# Shaping a nanobody against an ATPase F subunit

A methionine begins the target's chain, and this same residue lies in the binding site, where loops, strands and helices meet. The target is the F subunit of a bacterial vacuolar H+-transporting two-sector ATPase, and the binder is a 118-residue nanobody.

Target sequence: MKIRVVGDIITVRGIGFAGVDGAVAETADEARAAIRRFLAEPGVGLVLVAQSLAAQLGEEFDEYKIRKEMPLVLNIPDRTGAGGDNIENLVQKTLGIRV

Starting nanobody: QVQLVESGGGLVRPGGSLRLSCAASGSGAIILNMGWYRQAPGKQRELVARINILGDANYADSVKGRFTISRDNAKNAVYLQMNSLKPEDTAVYYCNAIALRGRLDEYWGQGTQVTVSS

Modelled complex:
Amino acid sequence: MKIRVVGDIITVRGIGFAGVDGAVAETADEARAAIRRFLAEPGVGLVLVAQSLAAQLGEEFDEYKIRKEMPLVLNIPDRTGAGGDNIENLVQKTLGIRV
Amino acid sequence: QVQLVESGGGLVRPGGSLRLSCAASGSGAIILNMGWYRQAPGKQRELVARINILGDANYADSVKGRFTISRDNAKNAVYLQMNSLKPEDTAVYYCNAIALRGRLDEYWGQGTQVTVSS
Repeated sequence: MKIRVVGDIITVRGIGFAGVDGAVAETADEARAAIRRFLAEPGVGLVLVAQSLAAQLGEEFDEYKIRKEMPLVLNIPDRTGAGGDNIENLVQKTLGIRV
Repeated sequence: QVQLVESGGGLVRPGGSLRLSCAASGSGAIILNMGWYRQAPGKQRELVARINILGDANYADSVKGRFTISRDNAKNAVYLQMNSLKPEDTAVYYCNAIALRGRLDEYWGQGTQVTVSS
């Protein structure tokens, strides 16, 4: 299954080294278009969205998170590629669970 | 590797109850989804219930109100409480998980038989 990321260029490039493709988005409208595209893409299991974009989407993002079907949509910290975290650590930080 | 270990199947009379358990093992894996599928002889495998790591559950229409899925994130375990069992619930029940460990992969248990018979 595939993992997709929506975020700024630093985030998309940083996570791209882990084999996770993404879309650069700077506005809520761009993020929404990317999220909808990834939700419709076959074989996508996880969509990660930078926190600043999730905040701009507001209640709409909360609706993406309560999906009962795959893919699961989660927010991640902004600028994650700069910190050197792997995907597992980013998801754990968002969910408040330990490695 | 994530391994799924199922338990709790058996023989029960109509109207009875069973509780299925499945534990996922695998160092460093985040179990995003867990669930139960079933396959009766001569039929295709079908979803029974699934629950994501956030606690959102989904049920097949045929089991709503009778079956309850729950998970323990600390144990990476999923449970299926099956009440008011009917002969048509007779099947092999398979645990399923979607896990993040470098990549997303789907895992299946070996199955546990549930038989509902007079």

All structures and binding effects here are computed estimates that only experiments could confirm. Numbering runs sequentially along each chain, without an antibody scheme. Each step makes substitutions in the running best, initially the starting nanobody, mostly within its binding loops, CDR1 to CDR3.

## Step 1

Does the I30Q/N58E/I98Q variant bind the target more tightly than the running best?

Prediction: No; binding is far weaker.

The binder's Ile30 (CDR1) rests on the target's Glu88, Val91 and Gln92, Asn58 (CDR2) on its Lys68, and Ile98 (CDR3) on its Met1 and Met70. The variant has no reliable placement. Making two greasy contacts polar may outweigh any attraction between glutamate and lysine.

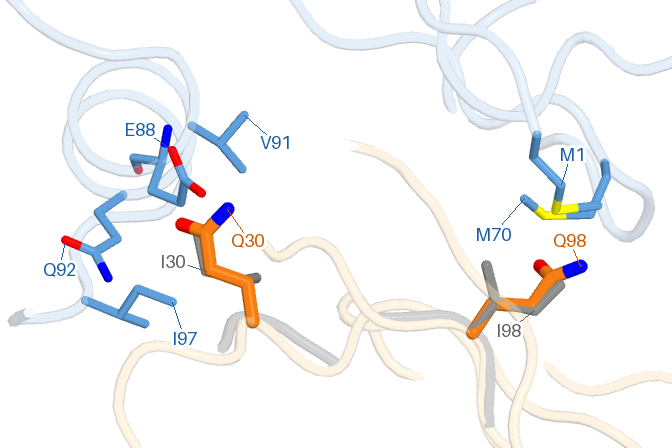
I30Q and I98Q overlaid on the earlier pose near target Met1, Met70 and Val91, with old side chains gray, new ones orange and target residues blue. These views use one predicted model apiece and draw its polar contacts as dashes; the text follows the consensus of the predictions, so the two can differ.

## Step 2

True or false: D56E/G102R/L104N makes the nanobody a weaker binder.

Prediction: True, it becomes much weaker.

Binder Asp56 (CDR2) touches target Ile66, and Gly102 (CDR3) hydrogen-bonds through its backbone to target Glu88. Binder Leu104 pairs backbones with target Met1 and nestles against Met1, Ile3, Gly45 and Leu46. Asparagine seems ill suited to that oily patch, but no dependable pose emerges to apportion blame.

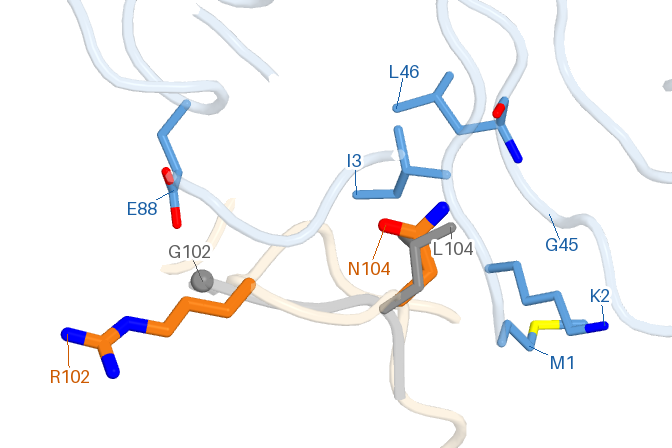
L104N and G102R overlaid on the earlier pose near target Met1, Ile3 and Glu88.

## Step 3

Would N33M/R101S/G102P hurt how this binder sticks to the target?

Prediction: Yes, badly.

Binder Asn33 (CDR1) only grazes target Met70, as Arg101 (CDR3) does target Glu88. Proline at 102 lacks a backbone NH and restricts the loop, so it could disrupt the glycine's hydrogen bond. With the variant's position uncertain, this remains a guess.

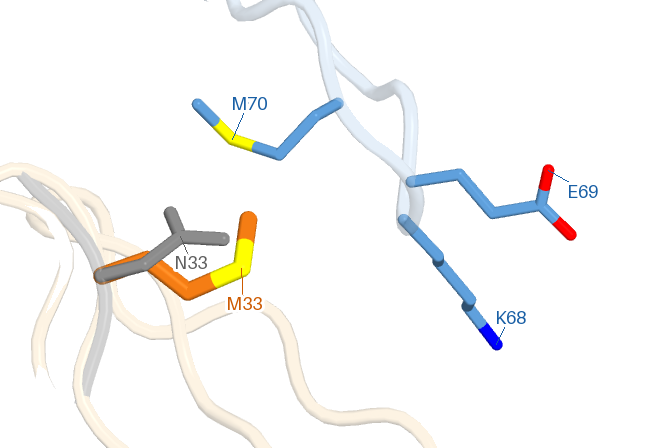
N33M overlaid on the earlier pose near target Lys68, Glu69 and Met70.

## Step 4

True or false: with I98G, the binder no longer binds as well as the running best.

Prediction: True, it binds far less well.

Glycine removes the side chain lying against the target's Met1 and Met70, and no convincing complex forms. This lone substitution suggests that the two methionines need a nonpolar partner, though glycine may also loosen CDR3.

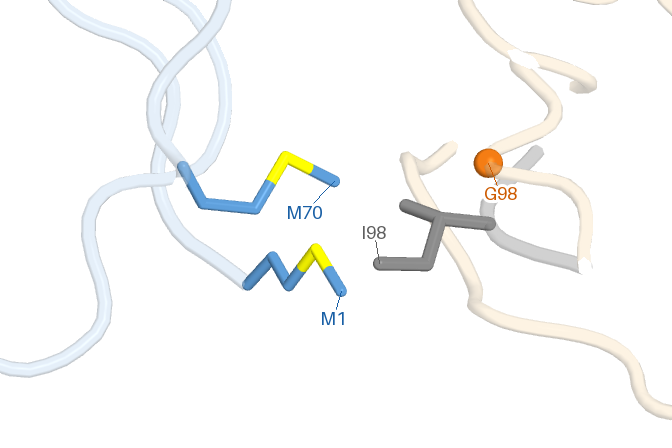
I98G beside target Met1 and Met70.

## Step 5

Does the I30T/G102E variant grip the target more tightly than the running best?

Prediction: No; its grip is far weaker.

Threonine brings a hydroxyl to where binder Ile30 meets target Val91, while glutamate puts negative charge at the position that bonds to target Glu88. Either could contribute, and the pose is too uncertain to tell.

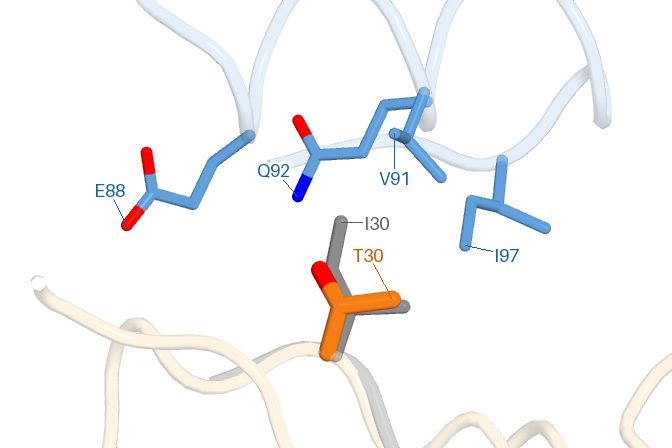
I30T overlaid on the earlier pose near target Glu88, Val91 and Gln92.

## Step 6

True or false: L32F weakens binding to the target.

Prediction: True, binding becomes weaker.

Binder Leu32, in CDR1, sits against the target's strand residues Leu46 and Leu72. Phenylalanine is also hydrophobic, yet the variant finds no settled pose. A broad, rigid ring probably fits these leucines less well.

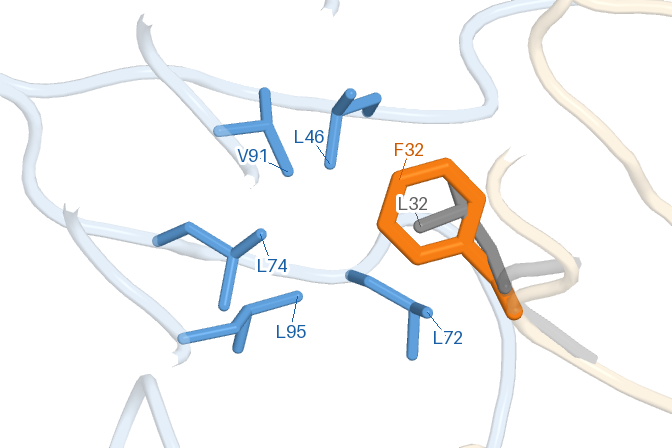
L32F among target Leu46, Leu72 and Leu74.

## Step 7

Would R101S/E106D hurt the binder's hold on the target?

Prediction: Yes, severely.

In CDR3, Arg101 merely brushes target Glu88 and Glu106 has no lasting target contact, yet the variant cannot be placed reliably. The contacts do not explain this; loop shape or charge attraction might.

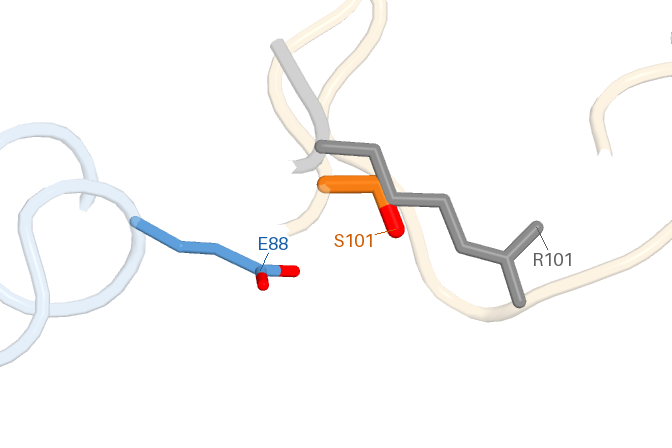
R101S beside target Glu88.

## Step 8

True or false: with I30R/L104A, the nanobody falls short of the running best.

Prediction: True, it binds less well.

Arginine at binder position 30 could in principle pair with target Glu88, but it replaces a compact contact with Val91. Alanine at 104 would cover little of the target's Met1, Ile3 and Leu46. No trustworthy pose separates the two effects.

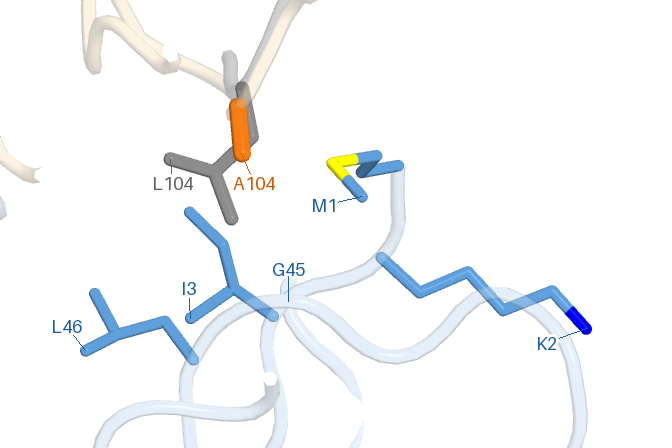
L104A overlaid on the earlier pose near target Met1, Ile3 and Leu46.

## Step 9

Does the I30V/D56G variant bind more tightly than the running best?

Prediction: Yes, it binds more tightly.

Binder Val30 keeps target Glu88 and Gln92 but releases Val91. Gly56 gives up the aspartate's contact with target Ile66 and just skims Lys68. Elsewhere, binder Leu54 gains contact with target Lys65 and Leu74, while Leu104 loses its backbone bond to target Met1. The smaller residues may let CDR2 settle closer, though neither earns the credit alone. Both carry forward.

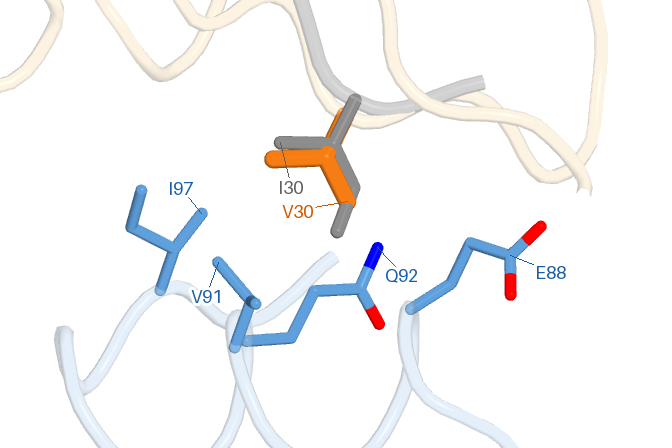
I30V beside target Glu88, Val91 and Gln92.

## Step 10

True or false: N33Y/I53D/L54K makes this a weaker binder.

Prediction: True, far weaker.

In the running best, Asn33 lies on target Met70, Ile53 (CDR2) on target Leu95 and Ile97, and Leu54 on target Lys65 and Leu74. The variant has no clear pose. Charges on this largely nonpolar surface are probably costly, and the bulky tyrosine may add strain.

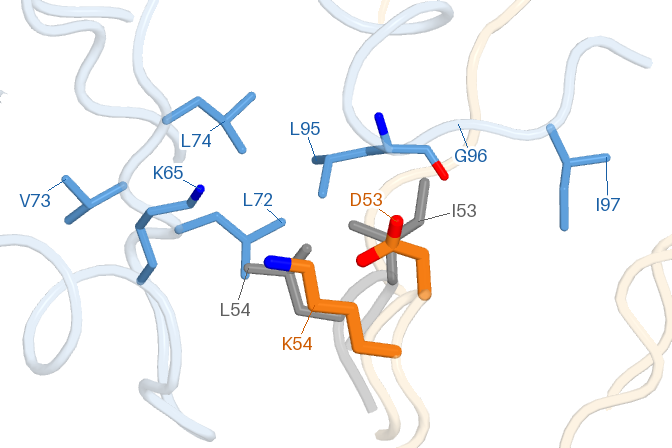
L54K and I53D near target Lys65, Leu74, Leu95 and Ile97.

## Step 11

Would N33V/L54W hurt how the nanobody sticks?

Prediction: Yes, greatly.

Both new side chains are hydrophobic, but no credible complex results. Tryptophan may overfill the binder's Leu54 position between target Lys65 and Leu74, or branched valine may suit target Met70 poorly.

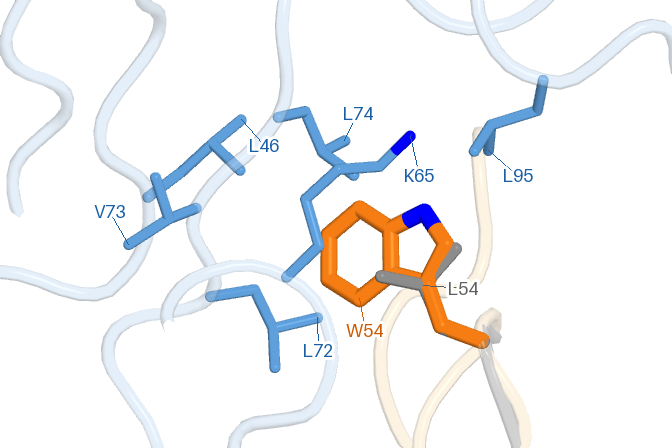
L54W overlaid on the earlier pose near target Lys65, Leu72 and Leu74.

## Step 12

True or false: with L100K, the binder no longer matches the running best.

Prediction: True, it binds much less well.

Binder Leu100, in CDR3, leans on the target helix at Ile87, Glu88 and Val91. Lysine leaves the pose unresolved despite the nearby glutamate, suggesting that covering the helix's hydrophobic face matters more than offering an opposite charge.

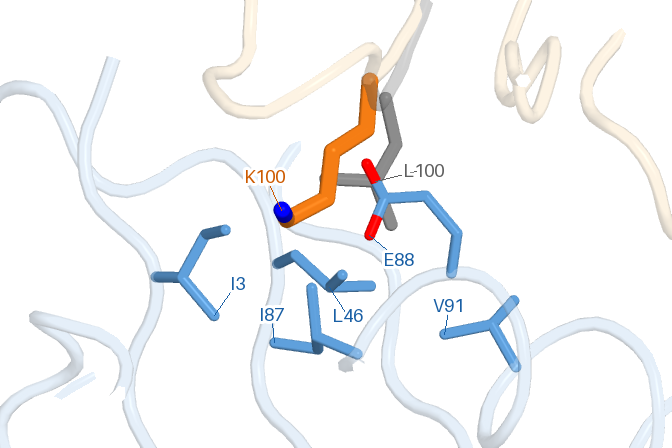
L100K overlaid on the earlier pose near target Ile87, Glu88 and Val91.

## Step 13

Does the N33Q variant hold the target more tightly than the running best?

Prediction: Yes, it holds more tightly.

Binder Gln33 lies against target Met70 just as asparagine does, while binder Ile53 loses touch with target Ile97. The contacts offer no clear explanation, though a slightly longer amide may fit the methionine more comfortably. N33Q joins the running best.

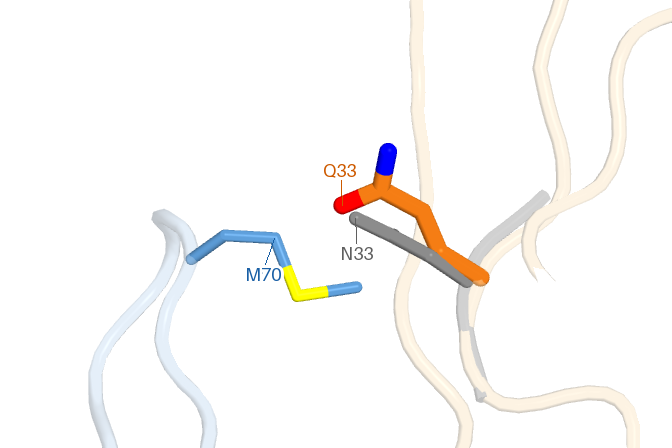
N33Q beside target Met70.

## Step 14

True or false: L100V weakens the binder.

Prediction: True, binding is weaker.

Valine still meets the target's Ile87 and Glu88 but no longer reaches Val91. Taken with the lysine result, this implies that binder position 100 needs both nonpolar character and leucine's reach.

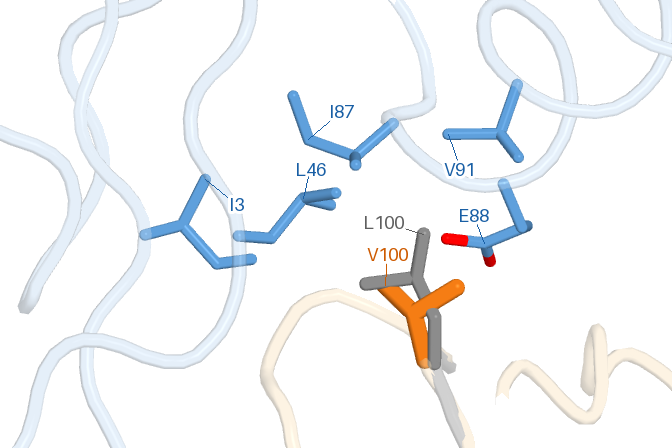
L100V beside target Ile87, Glu88 and Val91.

## Step 15

Would L104F hurt binding to the target?

Prediction: Yes, by a wide margin.

Phenylalanine keeps the leucine's contacts with target Met1, Ile3 and Gly45 and adds Lys2. However, binder Leu32 parts from target Leu46, and binder Leu100 from target Val91. The ring appears to gain locally while prying other hydrophobic contacts apart.

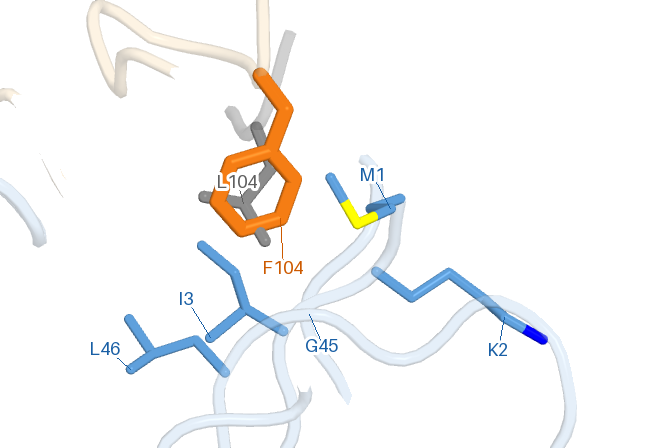
L104F beside target Met1, Lys2, Ile3 and Gly45.

## Step 16

True or false: with R50A, the nanobody binds less well than the running best.

Prediction: True, far less well.

Binder Arg50, in CDR2, only fringes the target's Lys68 and Glu69, and alanine makes no persistent contact. Farther away, binder Val30 loses target Gln92 and binder Leu54 loses target Lys65. The arginine may brace the loops or help orient the binder through attraction to Glu69.

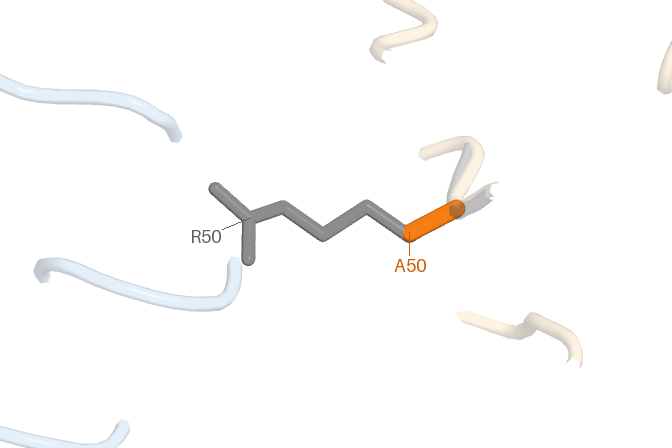
R50A with the old binder laid onto the new pose and no target residue close enough to draw.

## Step 17

Does the G102N variant bind more tightly than the running best?

Prediction: No; binding is weaker.

The backbone hydrogen bond from binder Gly102 to target Glu88 gives way to a glancing contact. Glycine probably permits a turn that aims this bond, which would also fit the predicted losses in the variants carrying arginine, proline or glutamate here.

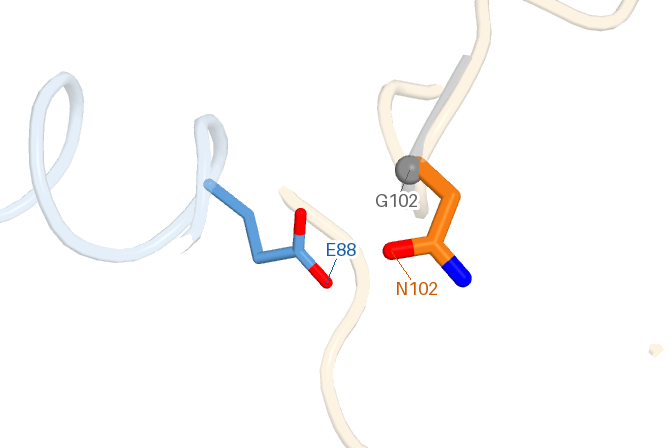
G102N beside target Glu88.

## Step 18

True or false: L32S/L100S/L104W makes the nanobody a weaker binder.

Prediction: True, much weaker.

The serines strip hydrophobic cover from the target's Leu46, Leu72, Ile87 and Val91, while tryptophan brings a large ring to its Met1 and Ile3. No reliable pose remains, and all three substitutions may share the cost.

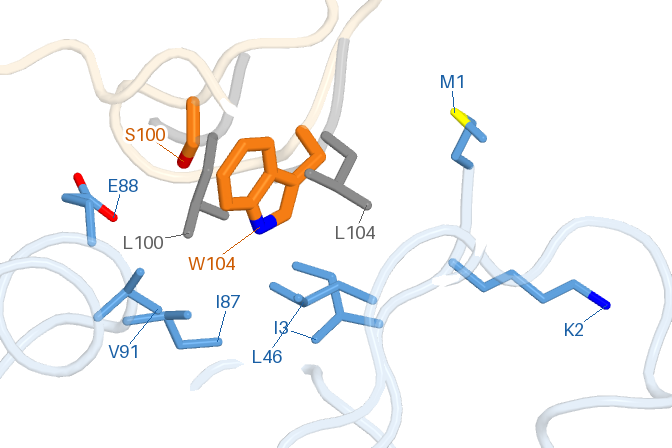
L104W and L100S overlaid on the earlier pose near target Met1, Ile3, Ile87 and Val91.

## Step 19

Would A29D/I53V/D105N hurt how this binder sticks to the target?

Prediction: No, it should actually help.

Binder position 29 (CDR1) trades a faint contact with target Gln92 for one with Val99. Val53 retains the isoleucine's contact with target Leu95, and position 105 (CDR3) has no steady target partner before or after. These small shifts do not explain the gain or single out a cause. All three substitutions are kept.

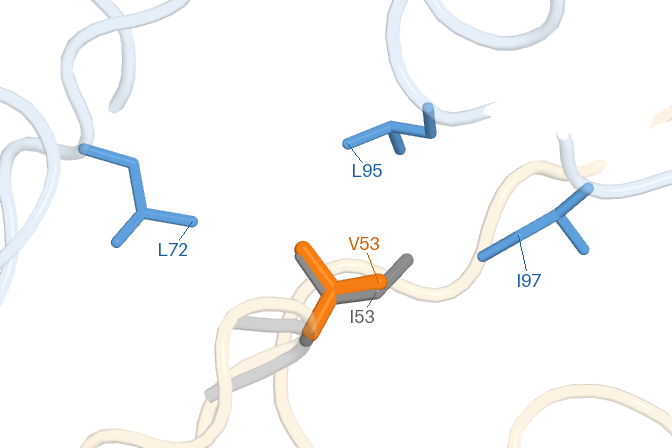
I53V beside target Leu72, Leu95 and Ile97.

## The resulting design

The overall best carries A29D/I30V/N33Q/I53V/D56G/D105N. Its modelled interface is confident, and it is predicted to bind far better than the starting nanobody.

Final nanobody: QVQLVESGGGLVRPGGSLRLSCAASGSGDVILQMGWYRQAPGKQRELVARINVLGGANYADSVKGRFTISRDNAKNAVYLQMNSLKPEDTAVYYCNAIALRGRLNEYWGQGTQVTVSS

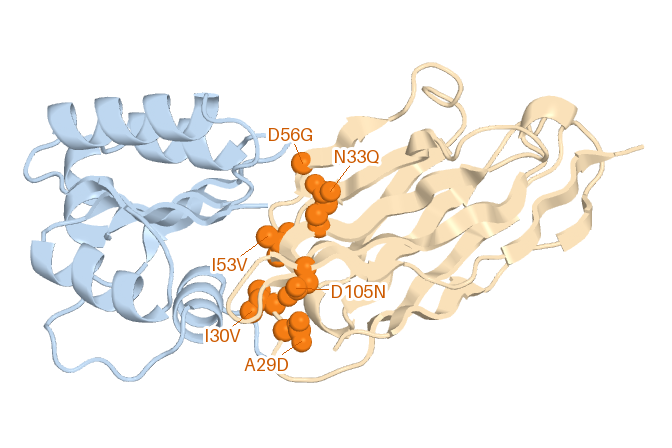
The whole final complex, with the target pale blue, the binder pale orange and side chains that differ from the start as orange spheres.

## What this target wants

The predictions favor medium-sized aliphatic side chains at the center of the interface. The binder's Leu32 meets target Leu46, its Ile98 meets Met1 and Met70, its Leu100 covers Ile87, Glu88 and Val91, and its Leu104 covers Met1, Ile3 and Gly45. Val30, Val53 and Leu54 extend this nonpolar surface, although their individual contributions are untested.

They also favor glutamine at binder position 33 against target Met70, glycine at 102 for the backbone bond to target Glu88, and keeping Arg50 despite its light contact. Binder Asn52 and Asn58, in CDR2, add hydrogen bonds to the target backbone at Arg67 and Lys68.

The predictions argue against aromatic rings at binder positions 32 and 104, shorter side chains at 98 and 100, and charges on the hydrophobic contacts, even when an opposite charge lies nearby.